Engineer: This site on a DUF433 domain-containing protein from Chloroflexota mixes hydrophobic helix faces with acidic and basic side chains. How does a nanobody cover the greasy parts while satisfying the charges beside them?

The target is: MQEKIMIPMYTYHLLQKRAKEMHATPDSMAETIIRLQLGSTKYIEQRPTSAGLQAYLRGTRVAVRHVAAFIKAGRTAEEITREDLPHLPISAIYEAVAYYYDHQEEIEAEIDANTSDAVHEQLRNMLSVEQFAHLTGQMA

The starting nanobody is: QLQLVESGGGLVQAGGSLRLSCTASGSTNLMGWFRQGPGKEREFVAVIERNGAIIYYVDSVKGRFTISRDNAKNTLYLQMNSLKSEDTAVYYCAAIRNIFSTEIYWGKGTRVTVSS

Folding the sequences together gives this model.
């Protein structure tokens, strides 16, 4: 089932002009432009978290902020794929890197918000429940 | 497979100092020191996150031991000052590779003996 929207004639003429340049119809050009500006990537999705929507690799526990942290630490996409996230295709890693550079302010804020939580999760695996609670002031 | 190699252990008199090192075969996120004294269970000593933003010490070593790391060399350090006989143990390096891992890698340990 298709839906309709109303646009001014000026906007429609812009679509016509661009579509002619690209050897396309106005309808297909509008869909292409709208998908590029508003659409999801092949691998990236926005996922609800307690801290709001965050960018993730679809179907995984891997956020774009995780890939960005590896990049900031000097890792290449090839090294990340080979050593850190071997279950992901390299194309997903490159898309996450591209997303990071296009949305640096967003992803840097996510990194800052999540650093303590990630380390504390690892400490829970390394320490006894009692030691973890004593050192961090958090319930295990 | 991450490999960890400790060094710097030895015999030292009470009140003395030693510096332990642990070199990893690759990059790590979380690194730390544990120790096992004679007839005791292995216990936590100190831990440091990759960027140094998070550091914890067991209470008995606070103010005497300083954990640090050099990420360019994949090396973890433990500066041990004001050593006591209670610090006598085999010291083990521990590491977790990345933020998604739960697997803990262990070194073979380096012996520290503090004589009175």
């Amino acid at each position: 089932m298709q839906e309709k929207i109303m646009i001014p004639m000026y906007t429609y003429h812009l679509l016509q002009k661009r579509a002619k340049e690209m050897h396309a119809t106005p309808d297909s050009m509008a869909e292409t432009i709208i998908r590029l500006q508003l659409g999801s990537t092949k691998y990236i999705e926005q996922r609800p978290t307690s801290a709001g929507l965050q960018a993730y690799l679809r179907g995984t526990r891997v956020a774009v902020r995780h890939v960005a942290a590896f990049i900031k630490a000097g890792r290449t996409a090839e090294e990340i794929t080979r050593e850190d996230l071997p279950h992901l295709p390299i194309s997903a890693i490159y898309e996450a890197v591209a997303y990071y550079y296009d949305h640096q302010e967003e992803i840097e804020a996510e990194i800052d918000a999540n650093t303590s939580d990630a380390v504390h999760e690892q400490l829970r695996n390394m320490l006894s429940v009692e030691q973890f609670a004593h050192l961090t002031g958090q319930m295990a | 497979q991450l490999q960890l190699v400790e060094s710097g252990g030895g015999l030292v008199q009470a009140g003395g100092s030693l510096r332990l090192s642990c070199t990893a075969s690759g990059s790590t996120n979380l690194m730390g020191w544990f120790r096992q004294g004679p007839g005791k269970e292995r216990e936590f000593v100190a831990v440091i996150e990759r960027n140094g933003a998070i550091i914890y010490y067991v209470d008995s070593v606070k103010g005497r031991f300083t954990i640090s790391r050099d990420n360019a060399k994949n090396t973890l350090y433990l500066q041990m000052n004001s050593l006591k006989s209670e610090d006598t143990a085999v010291y083990y390096c521990a590491a977790i590779r990345n933020i998604f891992s739960t697997e803990i890698y262990w070194g073979k340990g380096t012996r520290v003996t503090v004589s009175s």

Analyst: Every structure and binding effect here is computed, not measured. Numbering is sequential along each chain, with no antibody scheme. Each design modifies the best so far, called the parent.

Engineer: What does I to E at position 99 of the binder do?

Analyst: I99 rests against target H66. The change is predicted to be tolerated, with no clear difference, so the parent stays. Glutamate hydrogen-bonds to H66, touches target A118 and forms a salt bridge with target R65, perhaps only repaying the cost of shedding water.

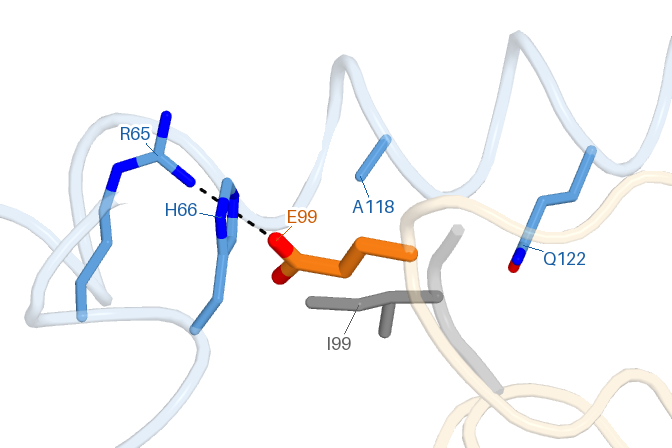
I to E at position 99, with the old side chain gray, the new one orange and target R65, H66 and A118 blue. Each close-up shows one of several predicted models, with close polar atoms joined by dashes; only those that persist from model to model count as bonds in the text.

Engineer: What about R to W at position 50, A to R at position 53 and I to R at position 96?

Analyst: R50 grazes target A73, A53 has no steady partner, and I96 lies against target Q122 and M126. Together the changes are expected to help, and this becomes the parent. W50 covers target K72 and A73, R53 pairs with target D112, and R96 keeps the old packing while hydrogen-bonding to the Q122 backbone. Any of these could contribute.

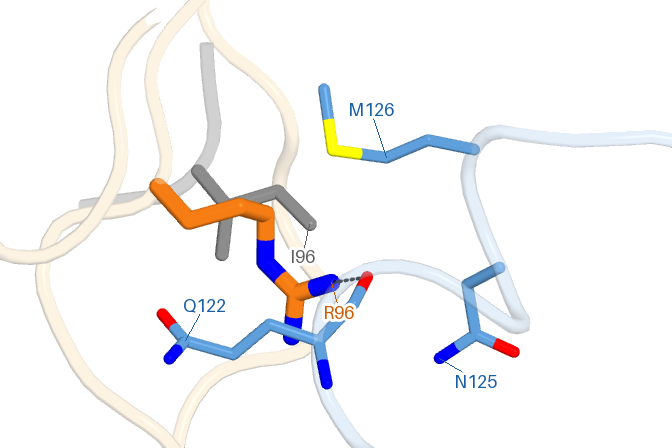
I to R at position 96, beside target Q122, N125 and M126.

Engineer: And W to E at position 50, N to V at position 98 and F to T at position 100?

Analyst: On the target, W50 touches K72 and A73, N98 touches F70 and hydrogen-bonds to D84, and F100 sits among R61, V62, H66, F70 and L85. The predicted effect is strongly negative. No reliable binding pose emerges, plausibly because two aromatic rings and a hydrogen bond go at once.

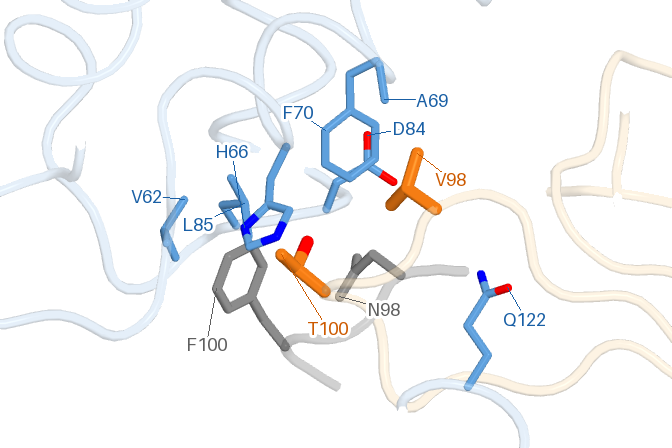
F to T at position 100 and N to V at position 98, near target H66, F70 and D84.

Engineer: Suppose we combine R to A at position 53, R to I at position 96 and I to T at position 104?

Analyst: R53 pairs with target D112, R96 holds target Q122 and M126, and I104 also meets M126. This is a large predicted loss, with the complex left uncertain. Weaker coverage around M126 may matter, though no change is isolated.

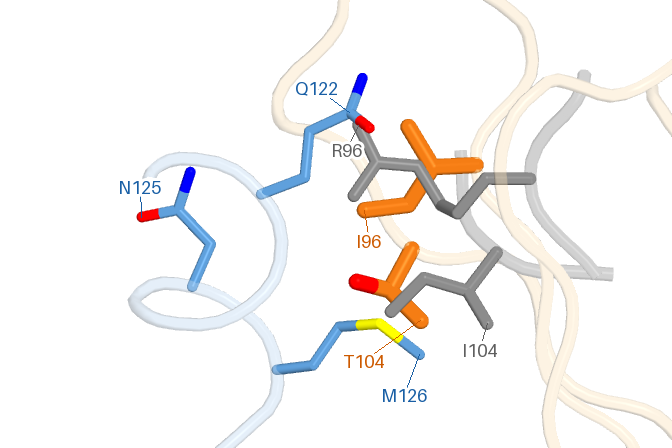
R to I at position 96 and I to T at position 104, near target Q122, N125 and M126.

Engineer: How does I to T at position 55 fare?

Analyst: I55 has no steady target contact. The change is predicted to be advantageous and is carried forward. Threonine has none either, so the contacts do not explain it.

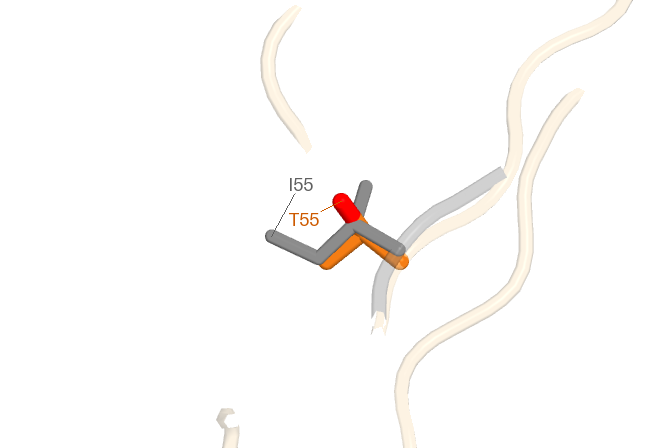
I to T at position 55, with no target residue close enough to draw.

Engineer: What does I to E at position 99 do in this parent?

Analyst: Here I99 touches target H66, A118 and Q122. The result is a large predicted gain, and E99 joins the parent. It lies against target E121 and Q122, while binder N29 leaves Q122 to touch target F70 and hydrogen-bond to target R75. E99 has no salt bridge, so the benefit may come from rearranged loops. The same change made no clear difference earlier, so its value appears to depend on the surrounding sequence.

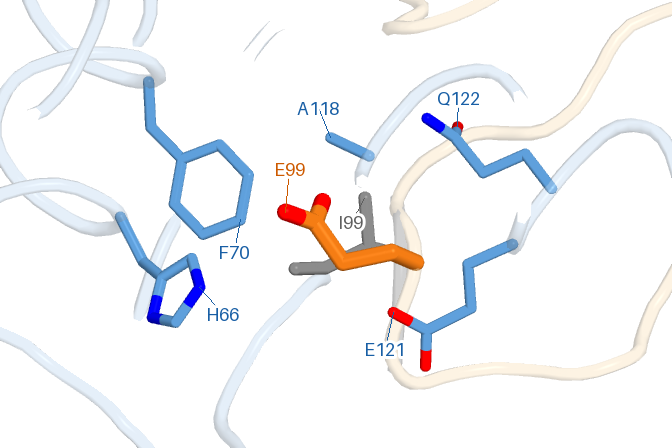
I to E at position 99, near target H66, E121 and Q122.

Engineer: Take T to D at position 28, L to V at position 30 and R to S at position 97. What happens?

Analyst: T28 brushes target R75, and L30 meets target Q122 and L123. R97 lies along target R75, E83 and D84, forming a salt bridge with D84. The combination is expected to hurt badly and yields no dependable pose. Losing that bridge and shortening the leucine are both possible causes.

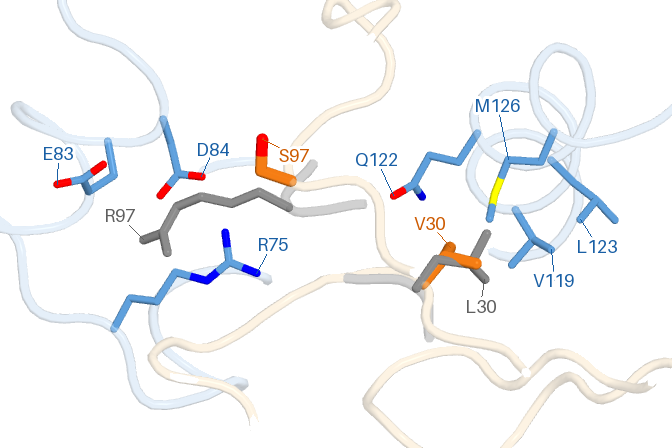
R to S at position 97 and L to V at position 30, overlaid on the parent's pose near target D84, Q122 and L123.

Engineer: And R to Q at position 97, N to Y at position 98 and I to N at position 104?

Analyst: R97 and N98 both engage target D84, while I104 covers target N125 and M126. This is predicted to be severely damaging. Q97 has no steady partner, Y98 only skims target D84 and Q122, and N104 trades its packing for a hydrogen bond to the N125 backbone. That bond probably cannot replace the hold on D84 and M126.

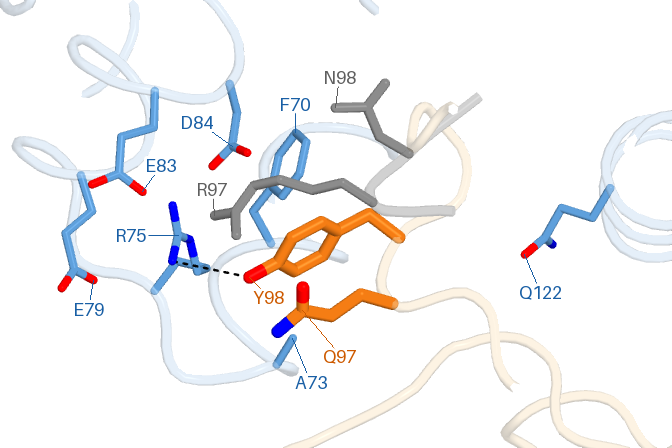
N to Y at position 98 and R to Q at position 97, near target F70, R75 and D84.

Engineer: What of R to G at position 53, R to I at position 96 and E to I at position 99?

Analyst: On the target, R53 pairs with D112, R96 hydrogen-bonds to Q122 and N125, and E99 touches E121 and Q122. A large predicted loss follows, without a credible pose. Undoing E99 is a likely contributor, given its effect alone, but the others may share the blame.

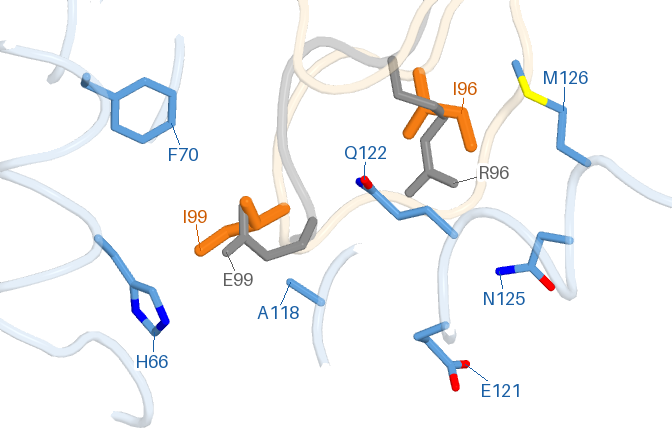
R to I at position 96 and E to I at position 99, near target E121, Q122 and N125.

Engineer: How about W to L at position 50?

Analyst: W50 spans target A69, K72 and A73. The predicted effect is negative. Leucine keeps both alanines but exchanges K72 for target F70, and binder N29 loses target F70 and R75. The broad ring seems to suit this helix face better.

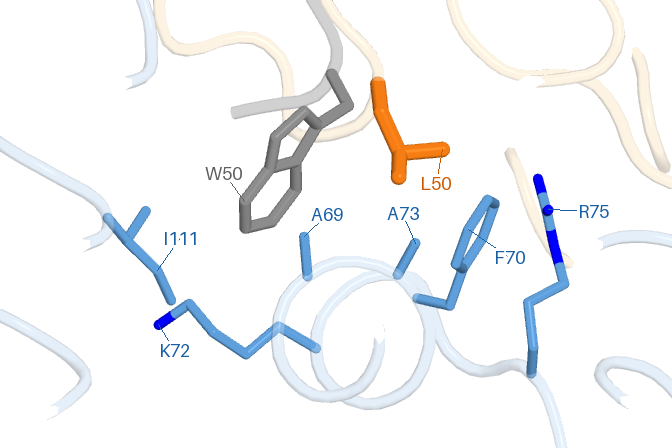
W to L at position 50, beside target A69, F70, K72 and A73.

Engineer: And R to H at position 53?

Analyst: R53 forms the salt bridge with target D112. Histidine is predicted to be tolerated, about level with the parent, which keeps arginine. H53 finds no steady partner, suggesting that this bridge contributes little.

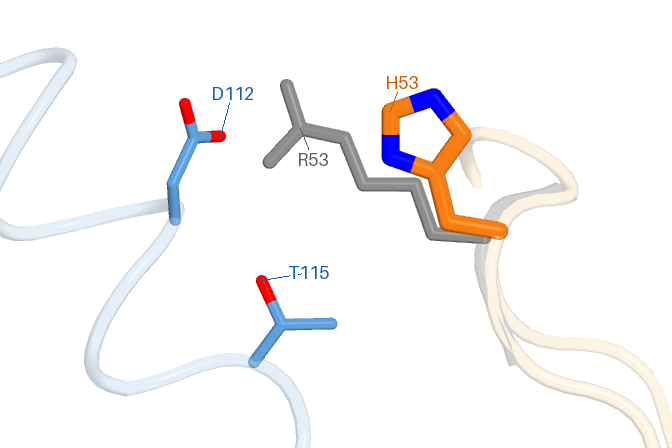
R to H at position 53, near target D112 and T115.

Engineer: What does R to N at position 97 do?

Analyst: R97 bridges to target D84, lies against target E83 and, despite the like charge, touches target R75 and makes a backbone hydrogen bond with it. The change is expected to hurt greatly. Asparagine only grazes target F70, R75, D84 and Q122, probably lacking both the reach and the charge needed here.

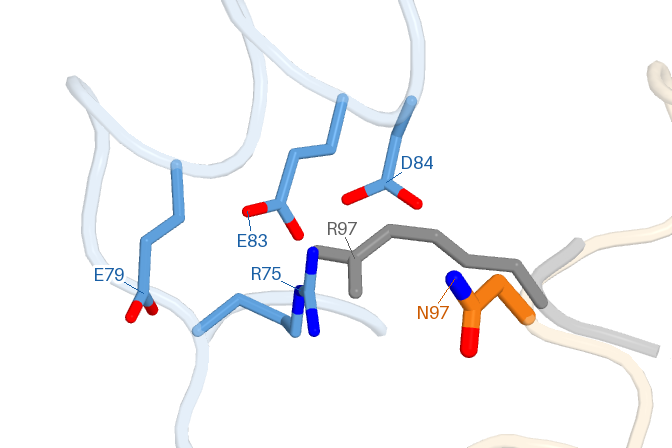
R to N at position 97, near target R75, E83 and D84.

Engineer: What happens with F to W at position 100?

Analyst: F100 nestles among target R61, V62, H66, F70 and L85. Tryptophan brings a large predicted loss. It retains most of that packing and adds a backbone hydrogen bond with R61, but binder N29 leaves target F70 and R75, and binder R97 loses its packing against target D84. The bigger ring may displace its neighbours.

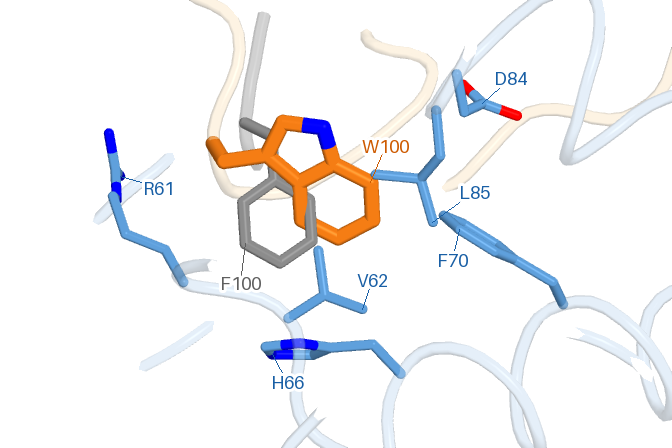
F to W at position 100, among target R61, V62, H66, F70 and L85.

Engineer: And T to D at position 28, N to S at position 29 and Y to S at position 56?

Analyst: T28 skims target R75, and N29 engages target F70 and R75. Y56 hydrogen-bonds to target H120 and covers target L123, L135 and T136. The set is predicted to be highly damaging, with no trustworthy pose. Removing the tyrosine ring could leave a gap, though its share cannot be separated.

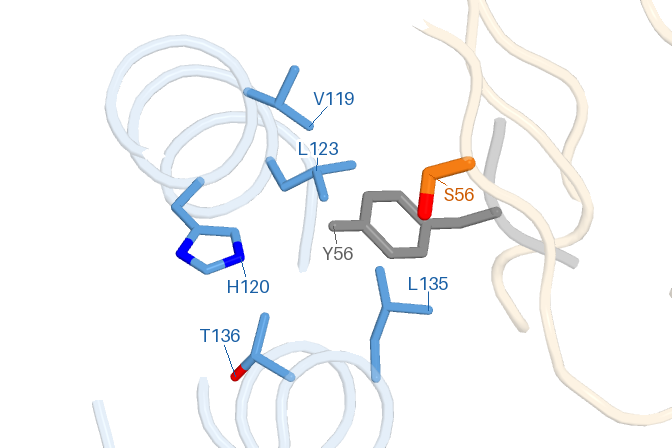
Y to S at position 56, near target H120, L123, L135 and T136.

Engineer: How does F to Y at position 100 compare?

Analyst: Phenylalanine reaches target R61, V62 and F70 as well as H66 and L85. The predicted effect is sharply negative. Tyrosine keeps only H66 and L85, suggesting that this pocket accommodates an added hydroxyl poorly, much as it does a larger ring.

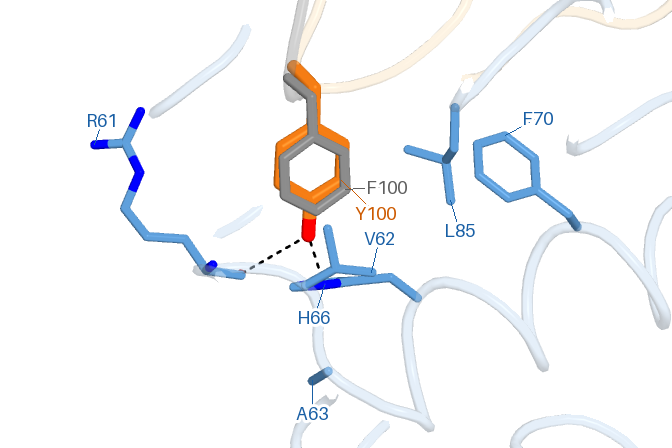
F to Y at position 100, among target V62, H66, F70 and L85.

Engineer: What about N to K at position 98?

Analyst: N98 sits against target F70 and hydrogen-bonds to target D84. Lysine is expected to hurt severely, and no convincing pose remains. Its charge complements D84, but it may be too long for the space.

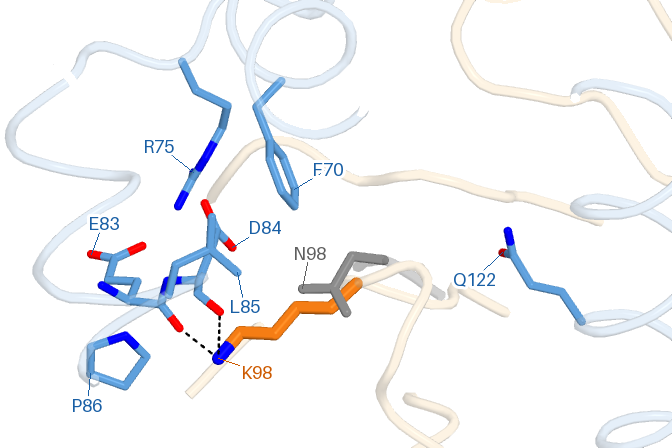
N to K at position 98, near target F70, R75 and D84.

Engineer: And N to D at position 98?

Analyst: The parent's amide again meets target F70 and D84. This is a large predicted loss. Aspartate keeps the F70 contact but replaces a hydrogen-bond donor with a negative charge beside D84, which probably repels it.

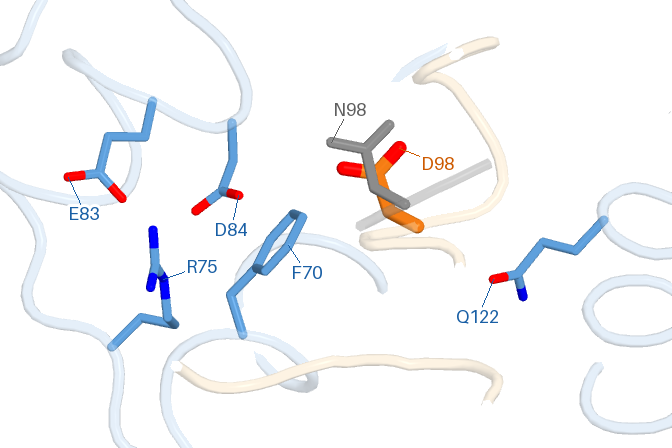
N to D at position 98, near target F70, E83 and D84.

Engineer: What does E to M at position 99 do?

Analyst: E99 lies against target E121 and Q122. Methionine is predicted to be damaging. It keeps both, adds target H66 and A118, and makes a backbone hydrogen bond with target R61. Yet binder N29 loses target F70 and R75, so extra local contact may come at the expense of the neighbouring loop.

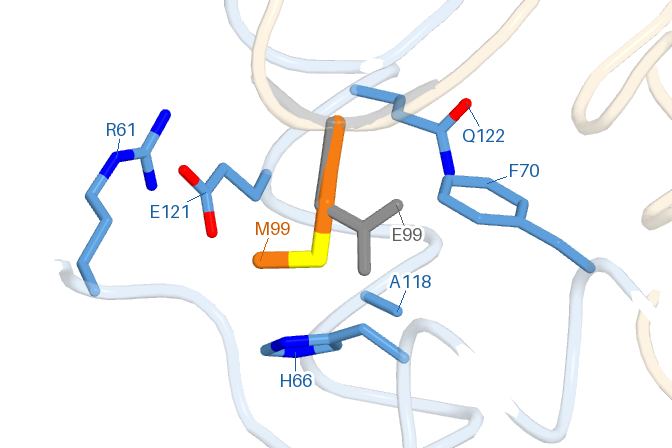
E to M at position 99, near target R61, H66, E121 and Q122.

Engineer: Which design comes out best overall?

Analyst: The one carrying W50, R53, T55, R96 and E99, a large predicted gain over the start with a confidently modelled interface.

Its sequence is: QLQLVESGGGLVQAGGSLRLSCTASGSTNLMGWFRQGPGKEREFVAVIEWNGRITYYVDSVKGRFTISRDNAKNTLYLQMNSLKSEDTAVYYCAARRNEFSTEIYWGKGTRVTVSS

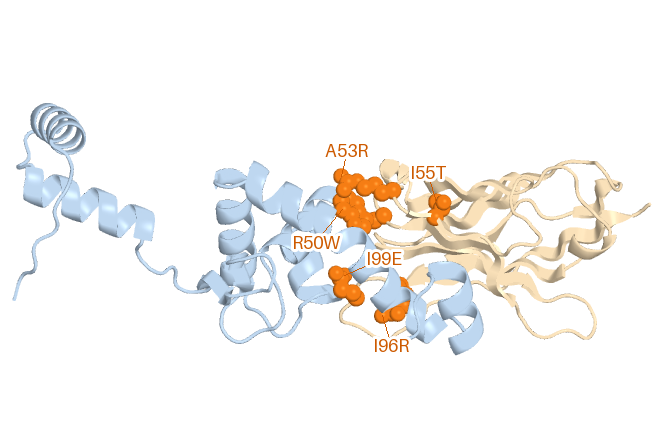
The whole final complex, with the target pale blue, the binder pale orange and side chains that differ from the start as orange spheres.

Engineer: So what does this target want from a binder?

Analyst: The predictions most clearly favor a long, positive arginine at 97 and a small, neutral amide at 98, both engaging target D84, plus phenylalanine at 100 between target V62, H66, F70 and L85. They also prefer tryptophan at 50, threonine at 55 and, in this background, glutamate at 99. Binder N29 meeting target F70 and R75 accompanies the best results.

Binder L30 and Y56 cover target L123, and binder R96 and I104 cover target M126, though the evidence for these comes only from combined changes. The salt bridge from position 53 looks dispensable. The predictions disfavor shortening 97, placing either charge at 98, enlarging or hydroxylating the ring at 100, and adding local contacts at the cost of those in neighbouring loops.